# Mutating a minibinder against a bacterial anti-sigma factor antagonist

The binder covers a surface of a bacterial anti-sigma factor antagonist formed by helices and adjoining loops. Exposed leucine, isoleucine and valine side chains lie beside a run of serines, with charged residues nearby.

Target sequence: MTKANLVIQSIREVTVVNFEDSSILDTLQIQTIGDALYDLVDNRNCRKLILDFSKVRFLSSSALGMLITLRKKAAAIKGELTICSMRDDLRKVFTISRLDKLFNFYKNEEEALNAFGVIGI

The binder has 66 residues and meets this surface with two helices and the loop between them.

Starting binder: DFDNMTKQEKIEYFAVYGVMAYLEKNGFGPDAEPLPGESEDEYYERLQKVLAEHFEIFQRFVASLQ

Predicted structure:
Amino acid sequence: MTKANLVIQSIREVTVVNFEDSSILDTLQIQTIGDALYDLVDNRNCRKLILDFSKVRFLSSSALGMLITLRKKAAAIKGELTICSMRDDLRKVFTISRLDKLFNFYKNEEEALNAFGVIGI
Amino acid sequence: DFDNMTKQEKIEYFAVYGVMAYLEKNGFGPDAEPLPGESEDEYYERLQKVLAEHFEIFQRFVASLQ
């Protein structure tokens, strides 16, 4: 059984996901991460998600494709998916492809929580 | 100086800068817009296809570094 290297925690109705790998490049790794994230939306009805990329330095194009699929799933249940703490060089890939239009970006986890109305914790 | 990079550095460089170059080559460069008559859903489906194509190229590149 392969387990995704994620830390997942709940704060009120907001689900906060921290990626623990610095590089998200491998097929099995990405499938495992994707399945865990899809489960949050498909089976656990998590509608307010924060994806914290503070530890992530590199993403493959397959990881980007996984995020598009996740966003589509979240939209189907009227969920909101936000990204925080993403490095500028990774952010550029999102900007040139208009992927930045699918997500709301915040500087850090606190700002993302504030956007969901979670203040002062 | 690509030729002097370690194997891991080459993989990481290709993952970030190779995907940007590939996107630009395939119509997703700076100021990319949906094609005439293309819906947002169709745009992102087309993007996902290009990302999948790049990932296949990336995997072959990684395999070539053995």

All structures and effects on binding described here come from computation, and none has been measured in a laboratory. Each candidate is made from, and compared with, the template: the best design so far.

## M20->N and Q59->L

Together, M20->N and Q59->L are predicted to be damaging. In helix 1, M20 rests against target K92, V93 and I96, which the shorter, polar asparagine hardly reaches. In helix 2, leucine cannot keep Q59's hydrogen bond to target T27. Either mutation could be responsible.

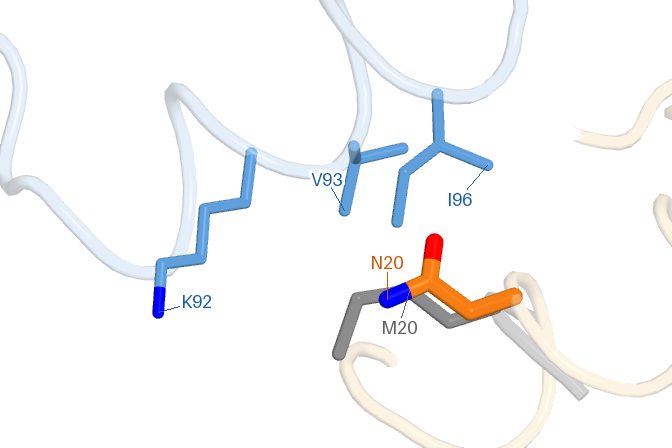
M20->N beside target K92, V93 and I96, with the old side chain gray, the new one orange and target residues blue. Throughout, dashed lines are the polar contacts of just the one model drawn; the text goes by what most predictions agree on, which may be fewer bonds.

## H54->F

H54->F, in helix 2, is predicted to be tolerated, with no clear change. Phenylalanine still lies against target S61 but gives up histidine's hydrogen bond to it, suggesting that bond is dispensable. The template keeps H54.

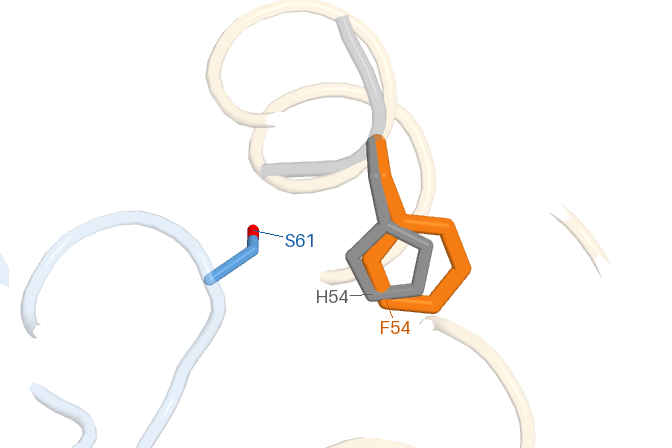
H54->F beside target S61.

## Y44->K and Q59->R

The helix 2 pair Y44->K and Q59->R is predicted to be severely damaging. In the template, Y44 hydrogen-bonds to the backbone of target R98 and contacts target L99 and L102, while Q59 bonds to target T27. Lysine may suit those leucines poorly, but the candidate cannot be placed reliably, so its contacts are unknown.

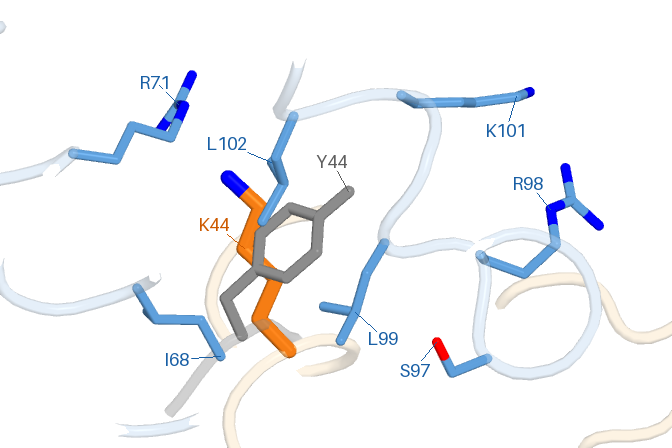
Y44->K near target R98, L99 and L102.

## Y43->H

On its own, Y43->H in helix 2 is predicted to be highly damaging. Tyrosine bonds to the backbone of target S97 and leans on target R98. Histidine, probably too short, holds no lasting contact, and neighbouring binder Y44 also loses some packing.

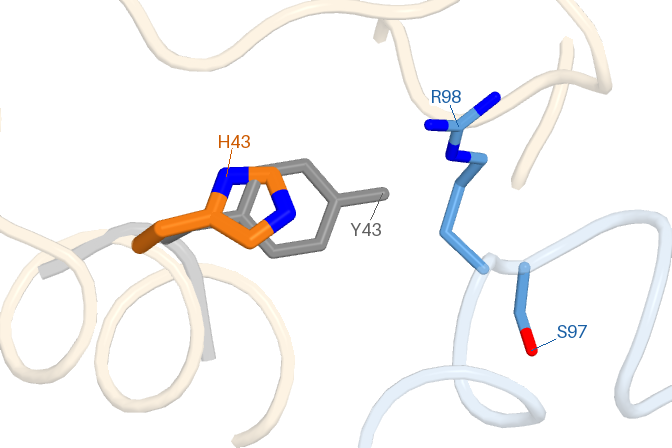
Y43->H with target S97 and R98.

## E12->A and F28->W

Combining E12->A with F28->W is predicted to be strongly damaging. In helix 1, alanine touches target L25 but forfeits E12's hydrogen bond to target S23 and contact with target F58. In the loop, tryptophan engages more than phenylalanine does, bonding to the backbone of target I96 and meeting target S97 and R98. Added contacts do not guarantee a better candidate.

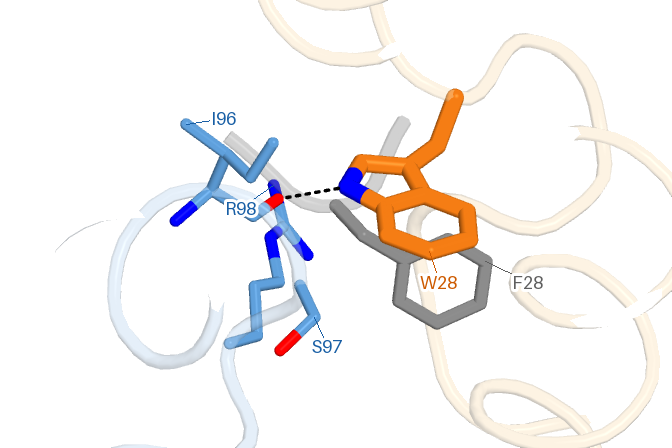
F28->W near target I96, S97 and R98, with the old binder overlaid on the new pose.

## F28->L and A32->K

The loop mutations F28->L and A32->K are predicted to be damaging. Both original residues only graze the target. Leucine remains marginal, while K32 gains a hydrogen bond through its backbone to target R98. These contacts do not explain the decline.

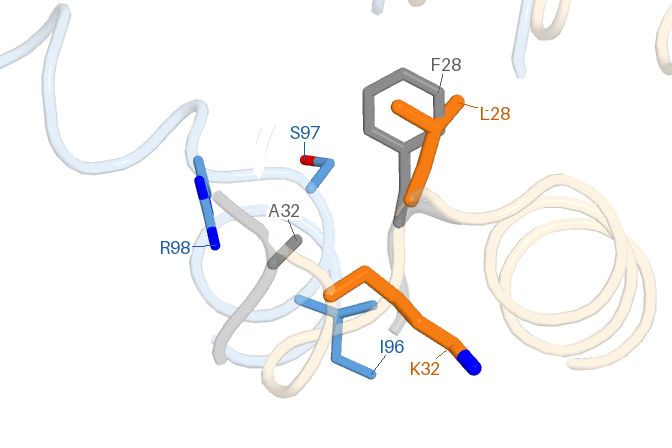
A32->K and F28->L beside target I96, S97 and R98.

## Q59->Y

A damaging effect is predicted for Q59->Y. Glutamine's hydrogen bond to target T27 disappears without a stable replacement, and binder F58 loses its packing against target L25. The bulky ring may unsettle this end of helix 2.

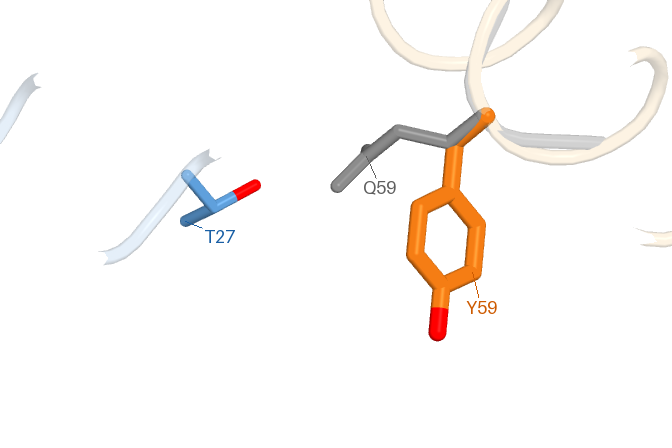
Q59->Y near target T27.

## M20->E and F55->D

M20->E with F55->D is predicted to be damaging. Glutamate retains methionine's partners. In helix 2, F55 spans target T27, S60 and S62 and bonds through its backbone to target S61, whereas aspartate keeps only target S62. Partly burying a charge at either position may be costly.

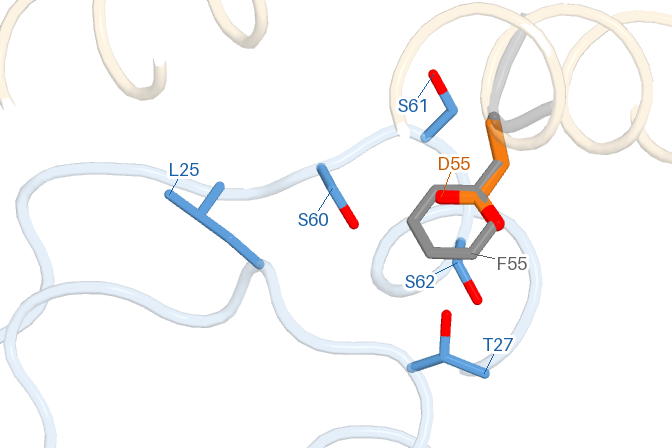
F55->D with target T27, S60, S61 and S62.

## F58->Y

Adding a hydroxyl through F58->Y, in binder helix 2, is predicted to be damaging. Phenylalanine sits against target L25, which tyrosine only brushes. The more polar ring may be a poorer partner for leucine.

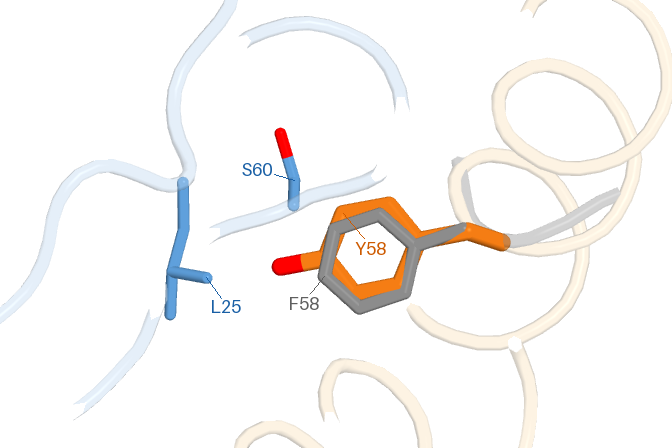
Binder F58->Y near target L25 and S60.

## V19->T and E45->D

V19->T with E45->D is predicted to be advantageous. In helix 2, E45 scarcely meets target K72, but the shorter aspartate forms a salt bridge with it, and binder Q48 gains a hydrogen bond to the same lysine. In helix 1, threonine keeps valine's contact with target S61 and releases target V93, while binder A15 and V16 pick up target S60 and L90, respectively. The salt bridge plausibly helps, though neither mutation is tested alone. Both enter the template.

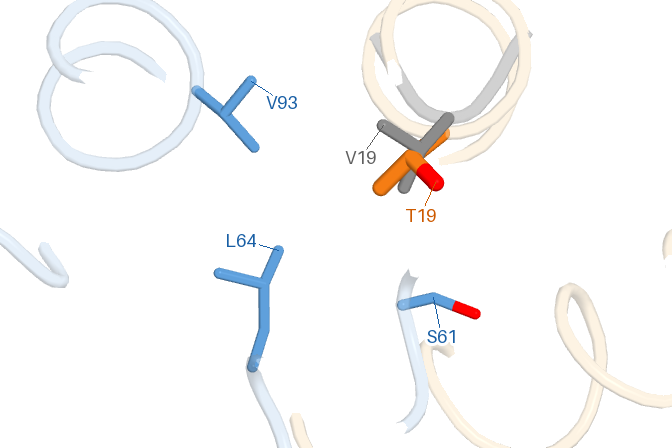
V19->T beside target S61, L64 and V93.

## F55->Y

F55->Y is predicted to be tolerated, leaving binding about level. Tyrosine preserves the serine contacts and trades packing against target D26 and T27 for hydrogen bonds to target L25 and T27. These may merely repay the cost of taking its hydroxyl out of water. F55 stays.

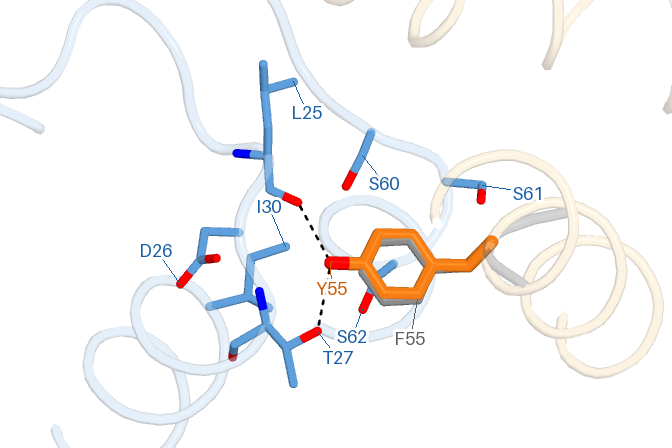
F55->Y among target L25, D26, T27 and S60 to S62.

## F55->T

The smaller substitution F55->T is also predicted to be tolerated, without gain. Threonine hydrogen-bonds to target S61 and the backbone of target S62, perhaps offsetting the ring's lost packing. The template is unchanged.

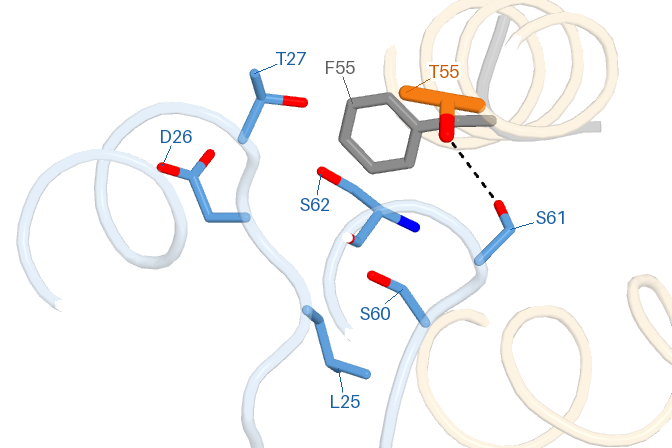
F55->T with target T27 and S60 to S62.

## L23->Y and L47->I

For L23->Y with L47->I, the predicted effect is severely damaging. In helix 1, tyrosine keeps target I96 and reaches target S61 and S97, but binder A15, V16 and T19 lose contacts, suggesting that its bulk shifts the helix. In helix 2, isoleucine retains target I68 and L99 but loses target S97.

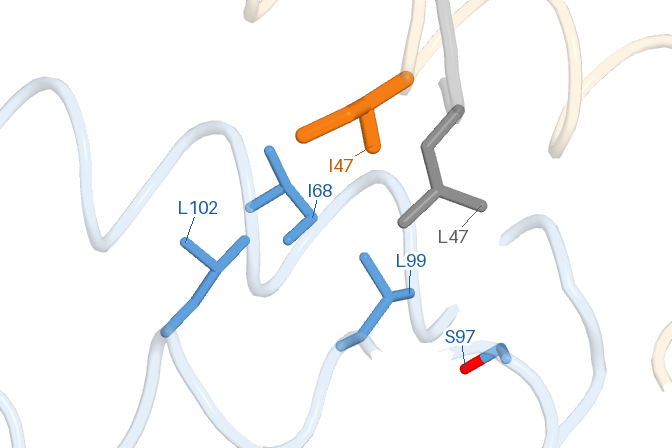
L47->I beside target I68, S97 and L99.

## A15->Y and F55->K

Pairing A15->Y with F55->K is predicted to be highly damaging. In the template, A15 of helix 1 and F55 both touch target S60. No dependable arrangement emerges for this candidate, so crowding by tyrosine or burial of lysine remains conjecture.

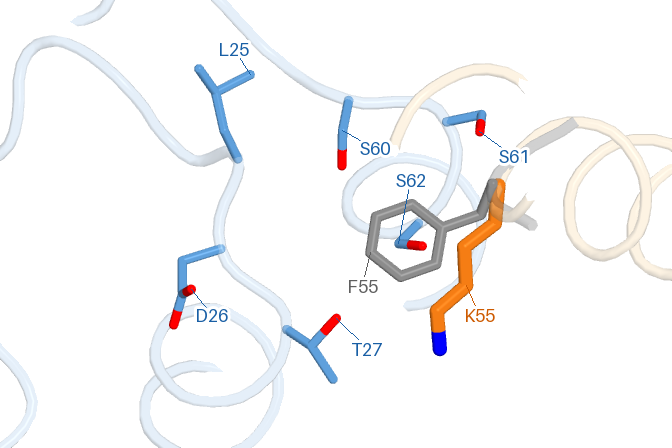
F55->K near target T27 and S60 to S62.

## A15->L and V16->H

Enlarging adjacent helix 1 residues through A15->L and V16->H is predicted to be strongly damaging. Leucine extends beyond target S60 to target L25 and F58, while histidine exchanges valine's hydrophobic partners, target F58 and L90, for target D89. Binder E12 loses its bond to target S23, and binder T19 leaves target S61. The helix may need small residues here to sit closely.

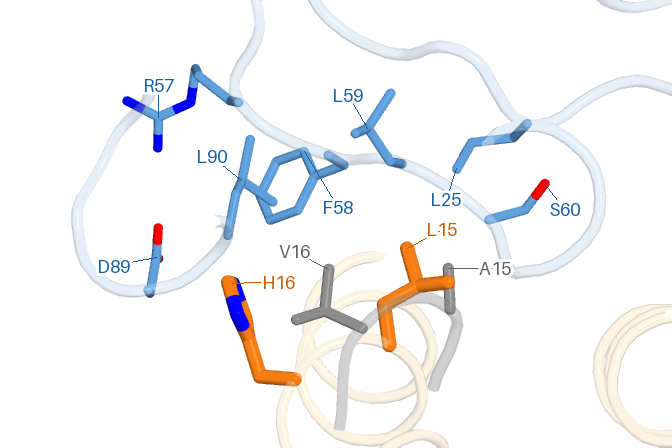
A15->L and V16->H with target L25, F58, S60, D89 and L90.

## Q59->R

Alone, Q59->R is predicted to be tolerated, with little net effect, and is not retained. Arginine only skims target T27, losing glutamine's hydrogen bond, while binder A32 gains a backbone bond to target R98. This points to Y44->K as the likelier problem in the earlier pairing, although the template has since changed.

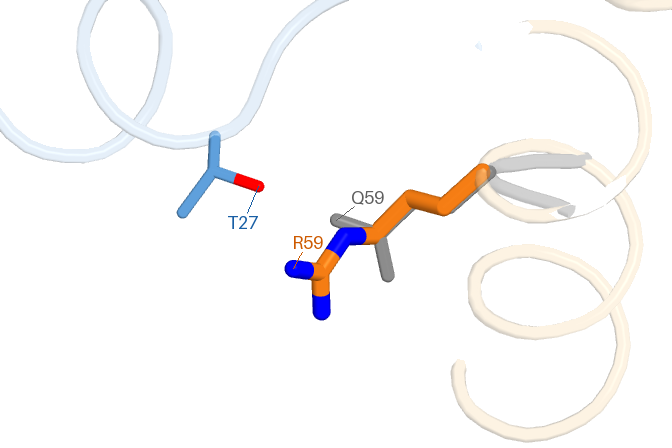
Q59->R beside target T27.

## G29->S

In the loop, G29->S is predicted to be advantageous. Glycine hardly contacts target I96, whereas serine forms a backbone-to-backbone hydrogen bond with it. Binder M20, E24 and P30 gain packing against target K92, I96 and T95, respectively. Being less flexible than glycine, serine may steady the loop in a suitable shape. It joins the template.

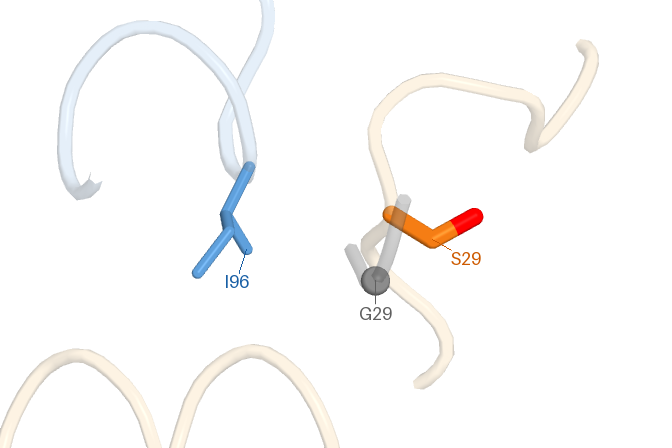
G29->S beside target I96.

## Q48->L and L51->M

Q48->L and L51->M, both in helix 2, are predicted to be severely damaging together. Leucine stays against target I68 but cannot reproduce glutamine's hydrogen bonds to target T69, K72 and the G65 backbone. Methionine preserves L51's contacts with target S61 and L64, so the lost polar network is the likelier cause.

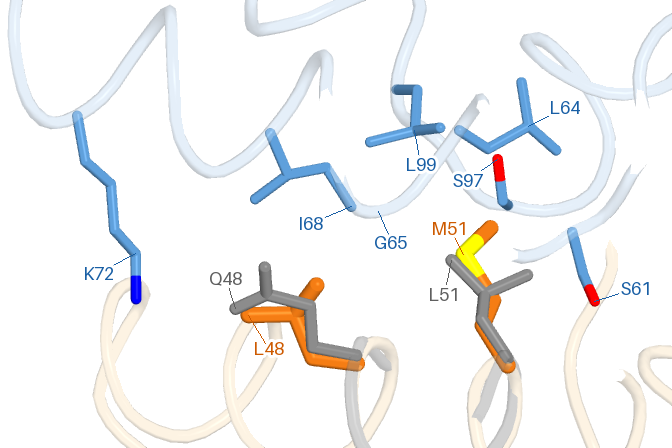
L51->M and Q48->L with target S61, L64, G65, I68 and K72.

## The final design

The best design overall carries V19->T, G29->S and E45->D. It is predicted to improve on the start, with a confidently modelled interface.

Final binder: DFDNMTKQEKIEYFAVYGTMAYLEKNGFSPDAEPLPGESEDEYYDRLQKVLAEHFEIFQRFVASLQ

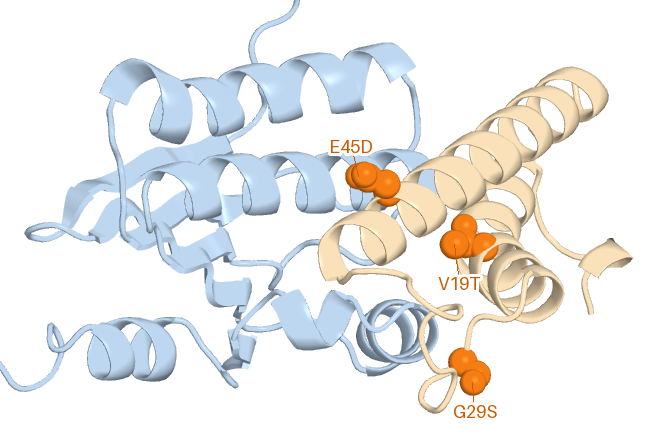
The whole final complex, with the target pale blue, the binder pale orange and the side chains from V19->T, G29->S and E45->D as orange spheres.

## What this target wants from a binder

The predictions favor hydrophobic packing combined with well-placed polar groups. On binder helix 2, that means tyrosines at 43 and 44 to reach the backbone of target S97 and R98, leucines at 47 and 51, glutamine at 48 for its hydrogen bonds, and phenylalanine at 58. Aspartate at 45, facing target K72, is favored in combination with threonine at 19.

On helix 1 and the loop, they favor keeping E12, small nonpolar residues at 15 and 16, and M20 and L23 against target I96, with serine at 29 bonding to that residue's backbone.

Binder position 54 accepts phenylalanine, 55 accepts tyrosine or threonine, and 59 accepts arginine but not tyrosine. The predictions argue against shortening Y43 and, on evidence from paired mutations only, against extra bulk at 15, 16 or 23, charge at 20, 44 or 55, and a nonpolar residue at 48.